# Editing a minibinder against RNA 2',3'-cyclic phosphodiesterase

Target, RNA 2',3'-cyclic phosphodiesterase from Nitrososphaerota: MSGELIRCFVAIDVFTPEIVRTVTGLGRELEEAGLVGKVVDPESLHITLQFLGEIGKDLVERVKEELSRIEFRPFPIRLEGVGYFPGGGRINVVWIGVRDPSGELHRLQGEVSSRLGALGLRPDKEFRPHITFFRVKSVRNKPQVLEAITRRANFEVGELTVDRFKLKRSVLRPEGPLYSDLLVVRANRGEETSGPGLTG

Starting binder, 82 residues: RYLIVENYIILLDKRVFIKNENGKIIAFAVLVFDLETEKYFILFAEQDPDDGIFFVQAFDLEGKQIEVDPADKLAYYALKNQ

Co-folded model of the target and the binder:
């Protein structure tokens, strides 16, 4: 069918031993505090730059062309803090916060949104970088769960270097989401010469 | 219309969909009957704005959150059978 729609989003995958250990430990502690749900598979953890919704194959190809033109150099980000959305005591997801000391994460997101805006794709929310690690089904003890989250508001997880971002597809399944990569855009690894030869 | 999944009856005619301005479903609720407990409950699913995957919660008819093991599976079938 020429009208097939693809649910996709632009994201940075985050997968380090430090974040895996933290997610596993925090997930267990939150469950013990009374949070019921699913810890996100550590290999699927990511920072969403922009959710595109369901779009047609022709538009996906235009998105890939625009994203492929983005050039950036590797930059650090700091993973710190635990929070939840939507807020006000309603807990749908629990996340690890992302700090952007160089400003490069926000600049990259801005370039993504600007280029995709030219294709008619606009973000439907303010960019607040975070890594969802727990999807909540119910809360058995809300005061205890909220205390466990809020005491970790400044919890330091670690630092990582961003050297790529992706266009990803998500597919709903009865047993959980399935993610796949539609495009990988790698950073330029510094310019010590005037030609190609960047290293990551 | 209804659909049987495991020990549950999904009441397809008792769904409420919330759509965004482009007509895409971003949340829904559905009434489900538990054949084992012989009680009704409501599944509520909301789309994660980051990747489009739904997160699912269950509530009894008094509005108290309850735990339903296959809640994600039930919501999947409730959504797929539009």
């Amino acid at each position: 069918m020429s009208g097939e729609l693809i649910r996709c989003f632009v994201a940075i995958d985050v997968f380090t031993p430090e974040i895996v250990r933290t997610v596993t430990g925090l997930g267990r502690e939150l469950e013990e505090a009374g949070l019921v749900g699913k810890v996100v598979d550590p290999e699927s953890l990511h920072i969403t730059l922009q959710f595109l919704g369901e779009i047609g194959k022709d538009l996906v190809e235009r998105v890939k062309e625009e994203l492929s033109r983005i050039e950036f150099r590797p930059f650090p980000i700091r993973l710190e803090g635990v929070g939840y959305f939507p807020g006000g005591g309603r807990i749908n997801v629990v996340w690890i916060g992302v700090r952007d000391p160089s400003g490069e994460l926000h600049r990259l997101q801005g370039e993504v949104s600007s280029r995709l805006g030219a294709l008619g794709l606009r973000p439907d929310k303010e960019f607040r970088p975070h890594i969802t690690f727990f999807r909540v089904k119910s809360v058995r003890n809300k005061p205890q769960v909220l205390e466990a989250i809020t005491r970790r508001a400044n919890f330091e997880v670690g630092e990582l270097t961003v050297d790529r971002f992706k266009l990803k597809r998500s597919v709903l399944r009865p047993e959980g989401p399935l993610y796949s990569d539609l495009l990988v855009v790698r950073a330029n690894r510094g310019e010590e010469t005037s030609g190609p030869g960047l290293t990551g | 219309r209804y659909l049987i999944v495991e020990n549950y009856i999904i009441l397809l005619d008792k769904r409420v969909f919330i759509k965004n301005e482009n007509g895409k479903i971003i949340a829904f609720a559905v009434l489900v009957f538990d054949l084992e407990t012989e009680k009704y409950f409501i599944l509520f699913a909301e789309q994660d704005p980051d990747d489009g995957i739904f997160f699912v919660q269950a509530f009894d008819l008094e509005g108290k959150q309850i735990e339903v093991d296959p809640a994600d599976k039930l919501a999947y079938y409730a959504l797929k059978n539009q």

The site is mostly strands. There the target presents basic side chains (Arg7, Lys38, Arg90, Lys125, Arg135, Lys137, Arg140), polar ones such as Thr48 and His130, and nonpolar ones such as Phe51, Leu172 and Pro174. The binder meets them with its fifth and sixth strands, the turn between them (Pro49 to Asp51), a later loop and a helix.

Every structure and outcome here is computed, and none comes from measurement. Each step edits the baseline, the best design so far. Residues belong to the binder unless identified as the target's.

1. What does Gln47Glu do at a fifth-strand position that rests against target Phe51? Predicted affinity holds about level, and the baseline stays. Glu47 forms a salt bridge with target Arg7 but also lies near target Asp124, so attraction and repulsion may cancel.

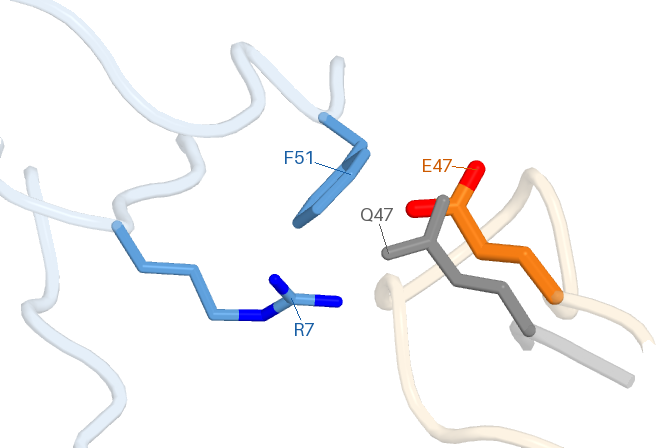
Gln47Glu beside target Arg7 and Phe51, with the old side chain gray, the new one orange and target residues blue. In every panel, a dashed line is a polar contact in that particular model; some don't hold up in repeat predictions, and the text doesn't count them.

2. In the sixth strand, Ile53 contacts target Leu172 and Pro177, while Phe54 grazes target Leu172. How do Ile53Leu and Phe54Leu fare together? The predicted effect is neutral, and neither is kept. Leu53 retains its partners and adds target Arg135, whereas Leu54 has no lasting contact. Gains and losses elsewhere may balance out.

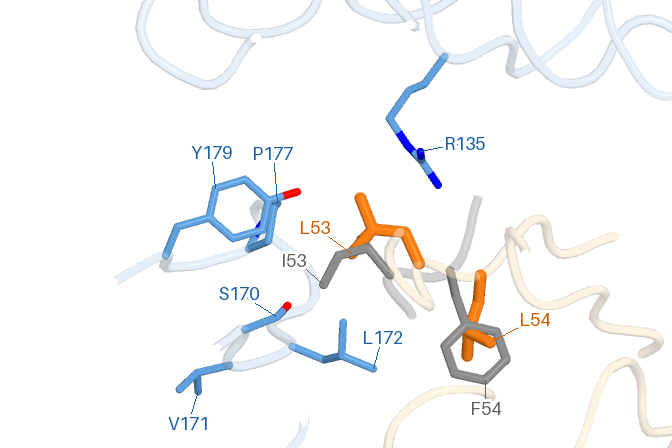
Ile53Leu and Phe54Leu with target Arg135, Leu172, Pro177 and neighbouring residues.

3. Does Asn22Asp matter, at a loop position with no consistent target contact? Predicted affinity is essentially unchanged, so Asn22 stays. The aspartate finds no partner either, which probably explains why its charge adds nothing.

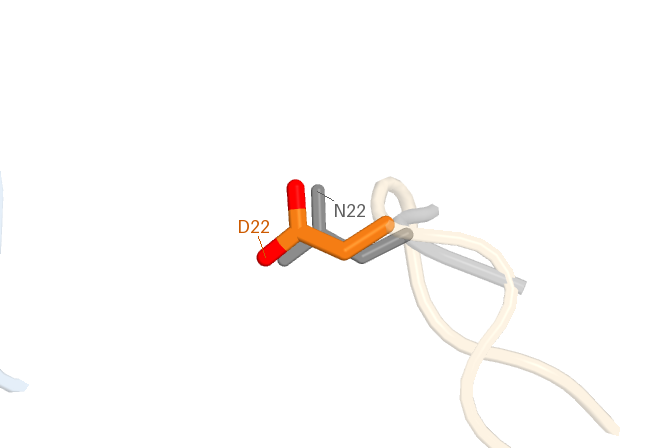
Asn22Asp, with no target residue near enough to draw.

4. Asp48, in the fifth strand, forms a salt bridge with target Arg135. What follows from Asp48Gln? Predicted affinity decreases, and the edit is dropped. The variant cannot be placed reliably on the target, so its contacts are unknown. Loss of the charge pair is a likely cause, since glutamine is neutral.

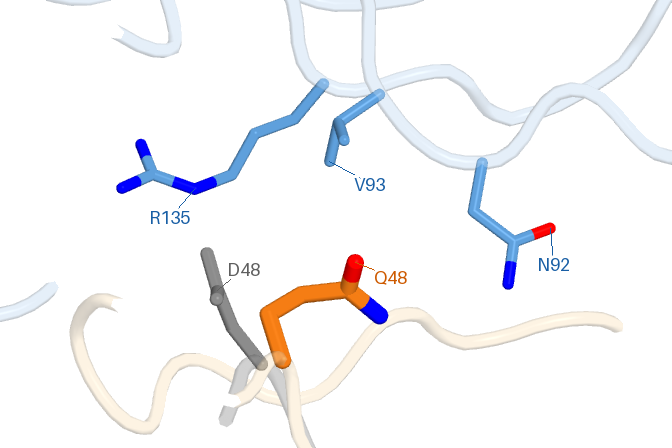
Asp48Gln with target Asn92, Val93 and Arg135.

5. In the turn, Asp50 hydrogen-bonds to target Thr48 and His130 and pairs with target Lys125, while loop residue Asp69 only brushes target Lys137. What happens with Asp50Leu plus Asp69Asn? The predicted effect is strongly negative, and both are discarded. No dependable binding arrangement emerges. Leucine cannot supply the polar side-chain bonds of Asp50, making it the likelier cause, though neither edit is tested alone.

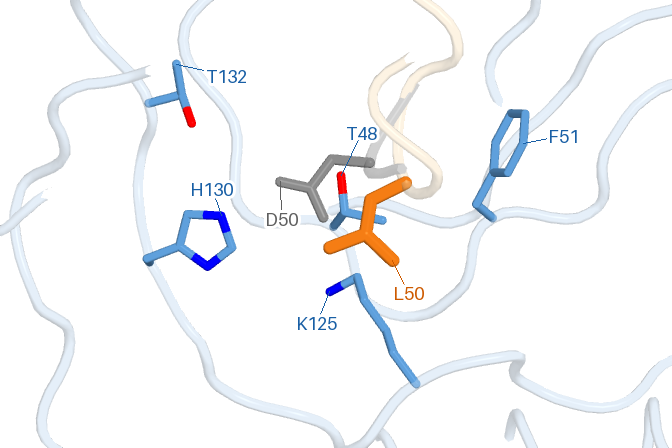
Asp50Leu, overlaid on the earlier design's pose, with target Thr48, Phe51, Lys125, His130 and Thr132.

6. Loop residue Lys24 skims target Leu5 and Glu54, and Gln47 lies against target Phe51. What comes of combining Lys24Arg with Gln47Glu? Predicted affinity increases, and both edits enter the baseline. Arg24 settles against target Gly53 and Glu54 and forms a salt bridge with target Asp124, despite the like charge of target Arg7 nearby. Glu47 pairs with that arginine and still touches target Phe51. Since Gln47Glu alone is neutral, the gain appears to need Arg24, which may ease the repulsion seen in step 1.

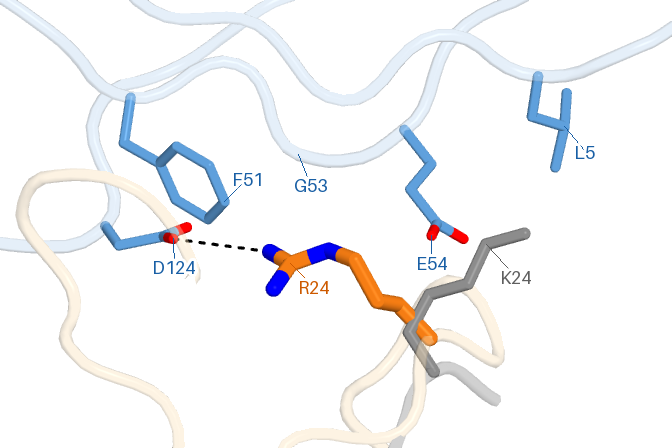
Lys24Arg with target Leu5, Phe51, Gly53, Glu54 and Asp124.

7. Ile53 now leans on target Pro177. What is the effect of Ile53Ala? The predicted effect is positive, and Ala53 is carried forward. It still reaches target Pro177, while nearby Asp51 gains a hydrogen bond to target His46 and loses one to target Ser170. A smaller side chain may let the turn sit more favorably, which would fit the lack of gain with leucine in step 2.

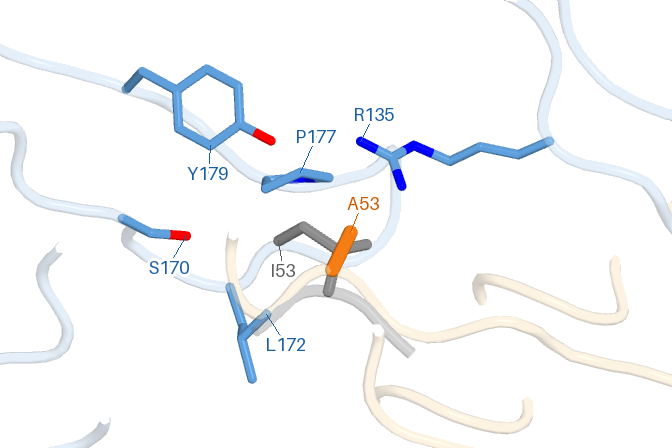
Ile53Ala with target Arg135, Ser170, Leu172, Pro177 and Tyr179.

8. How does Lys73Ile fare in the helix, where the lysine rests on target Pro174? Predicted affinity decreases, so Lys73 remains. Isoleucine touches the same proline, and the contacts do not explain the loss. Its branched side chain may suit the helix less well.

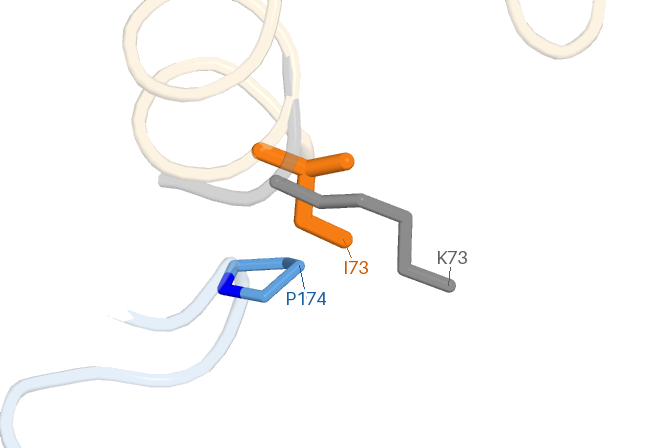
Lys73Ile beside target Pro174.

9. Phe55, in the sixth strand, lies against target Asn92 and Val93. What does Phe55Asn bring? It brings an increase in predicted affinity and joins the baseline. Asn55 makes only glancing contact with target Asn92, Val93 and Arg135, while Gln65 gains a hydrogen bond to the backbone of target Val139. Removing the ring may allow a better fit elsewhere, but the local contacts offer no clear reason.

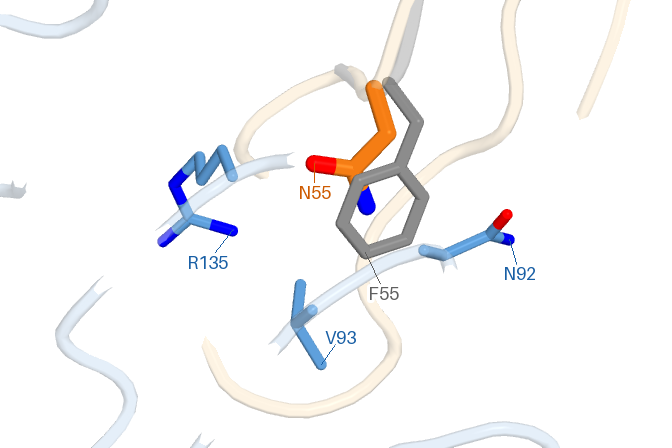
Phe55Asn with target Asn92, Val93 and Arg135.

10. Asp50 engages target Thr48, Lys125 and His130, and sixth-strand Val56 just reaches target Val136 and Lys137. What results from Asp50Ser with Val56Glu? The pair has a negative predicted effect and is set aside. Ser50 keeps its hold on target Thr48 but loses the other partners, while Glu56 stays marginal. The lost salt bridge and hydrogen bond probably matter, although a cost from Glu56 cannot be excluded.

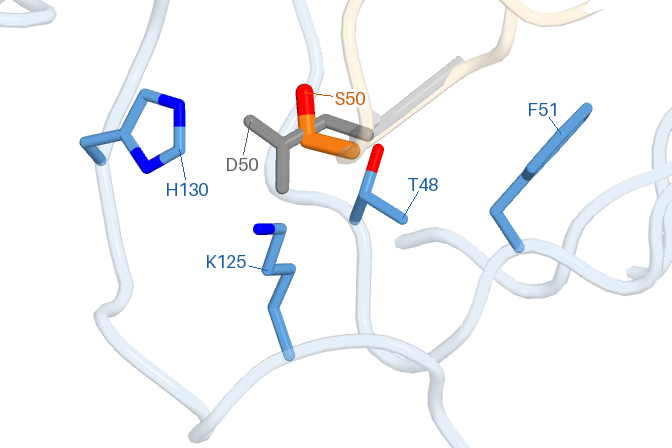
Asp50Ser with target Thr48, Phe51, Lys125 and His130.

11. What about Phe44Lys, at a fifth-strand position without a regular target partner? Predicted affinity stays about the same, as does the baseline, which keeps Phe44. Lys44 also makes no lasting contact, which may be why such different chemistry is tolerated.

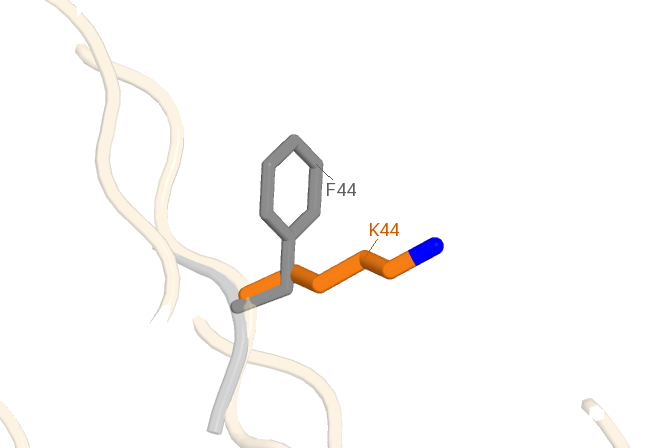
Phe44Lys, with no target residue within drawing range.

12. Ile18, in the third strand, does not consistently meet the target. Does Ile18Val alter anything? The predicted effect is neutral, and the edit is not retained. Valine likewise stays out of the interface, and as another branched hydrophobic residue it probably preserves the strand.

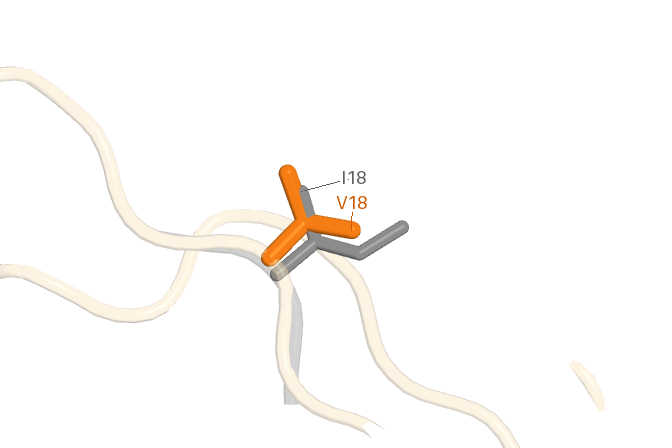
Ile18Val, with no target residue close enough to show.

13. Turn residue Asp51 touches target Phe9, hydrogen-bonds to target His46 and Tyr179, and pairs with target Arg135. Phe54 now rests on target Leu172. How do Asp51Gly and Phe54Val fare? Predicted affinity decreases sharply, and the baseline stands. Val54 still meets target Leu172, but Gly51 offers only a backbone hydrogen bond to target Arg7, and Arg24 and Pro49 lose packing. Removal of the carboxylate is the likeliest cause, though the step does not separate the edits.

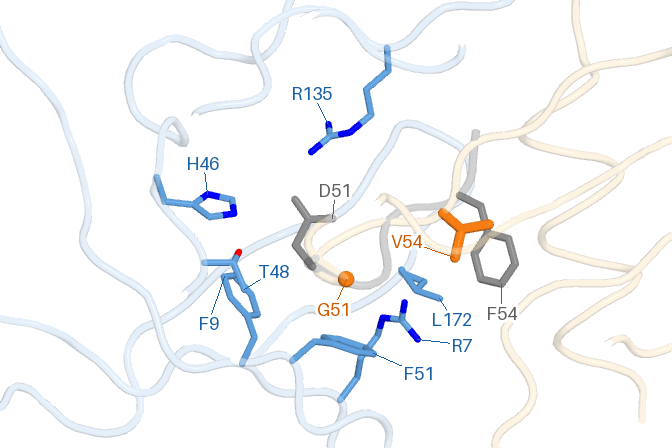
Asp51Gly and Phe54Val with target residues including Arg7, Phe9, His46, Arg135 and Leu172.

14. What does Val32Leu do in the fourth strand, where the valine lacks a stable target contact? There is no appreciable change in predicted affinity, so Val32 stays. Leucine gains no partner, and the binder seems to accommodate its extra carbon.

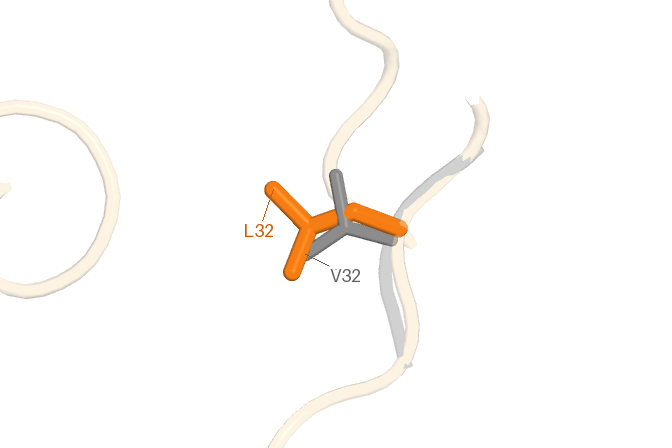
Val32Leu, with no target residue near enough to appear.

15. Asp48 pairs with target Arg135, and Gly52, opening the sixth strand, makes a backbone hydrogen bond to target Arg7. What follows from Asp48Tyr plus Gly52Lys? The predicted effect is large and negative, and neither is kept. Tyr48 lies against target Asn92, Val93 and Arg135 without a salt bridge. Lys52 keeps the backbone bond and touches target Phe51, but brings positive charge near target Lys125. Lost attraction, added repulsion and extra bulk could all contribute.

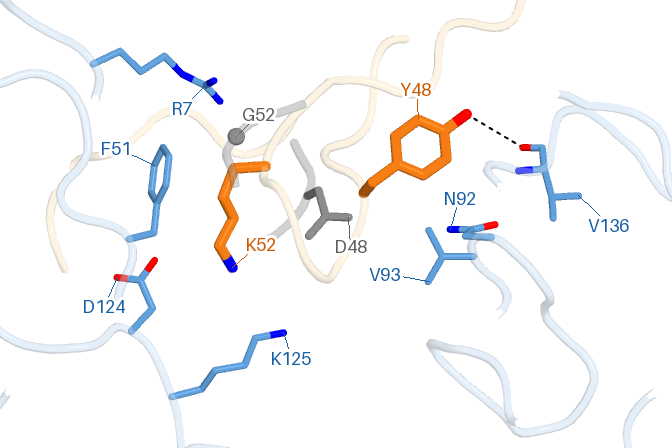
Asp48Tyr and Gly52Lys with target residues including Arg7, Phe51, Asn92, Val93 and Lys125.

16. Phe33, in the fourth strand, has no persistent contact with the target. What comes of Phe33Tyr? Predicted affinity is about level, and the baseline is retained. Tyr33 does not engage the target either, so its hydroxyl presumably has little to add.

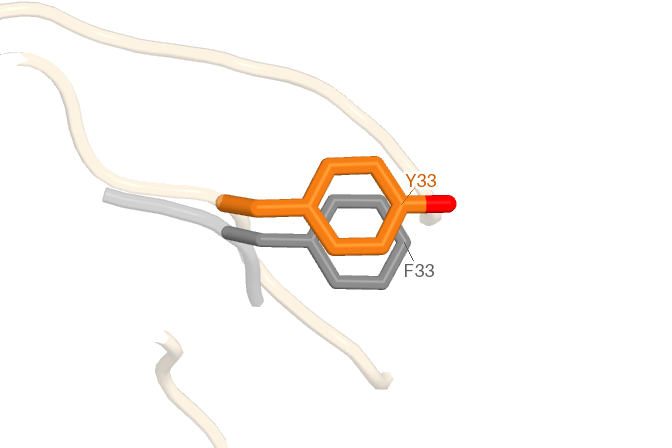
Phe33Tyr, with no target residue close enough to draw.

17. How does Gly52Ile fare, at the glycine whose backbone bonds to target Arg7? Predicted affinity decreases steeply, and Gly52 stays. Ile52 preserves the bond and adds contacts with target Phe9, His46, Phe51 and Tyr179, yet Arg24 and Glu47 lose packing. Arg24 loses the same contacts in the Lys52 variant, suggesting that a large side chain here crowds the site or strains the turn.

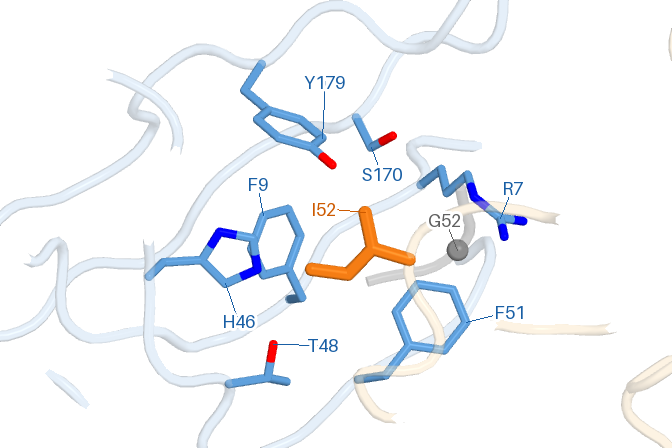
Gly52Ile with target residues including Arg7, Phe9, His46, Phe51 and Tyr179.

The best design overall carries Lys24Arg, Gln47Glu, Ile53Ala and Phe55Asn. Its predicted affinity is far above that of the start, and its interface is modelled with confidence.

Final sequence: RYLIVENYIILLDKRVFIKNENGRIIAFAVLVFDLETEKYFILFAEEDPDDGAFNVQAFDLEGKQIEVDPADKLAYYALKNQ

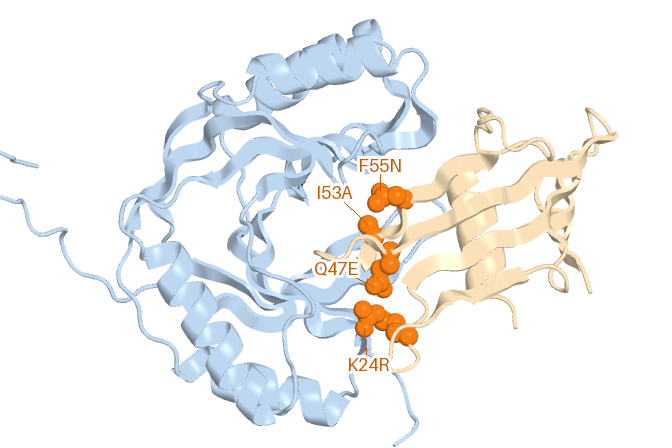
The whole final complex, with the target pale blue, the binder pale orange and side chains that differ from the start as orange spheres.

Against this basic site, the predictions favor an acidic strand and turn. Asp48 and Asp51 pair with target Arg135, and Asp50 with target Lys125, while the turn's aspartates also hydrogen-bond to target His46, Thr48, His130 and Tyr179. Beside them, the predictions favor small residues: glycine at 52, alanine at 53, and asparagine over phenylalanine at 55. They also favor Arg24, against target Gly53 and Glu54, combined with Glu47 facing target Arg7.

Other modelled contacts are untested by edits. Glu46 pairs with target Arg90, Glu67 with target Arg140, and Asp72 with target Lys38 and Lys137. Gln65 bonds to the target's backbone, and Tyr76 and Tyr77 cover target Pro174.

The predictions argue against replacing the aspartates at 48, 50 and 51, although the evidence for 50 and 51 comes from paired edits. They also disfavor bulk at 52, even when it adds contacts, and isoleucine in place of Lys73. The edits tried away from the interface, at 18, 22, 32, 33 and 44, offer no predicted gain.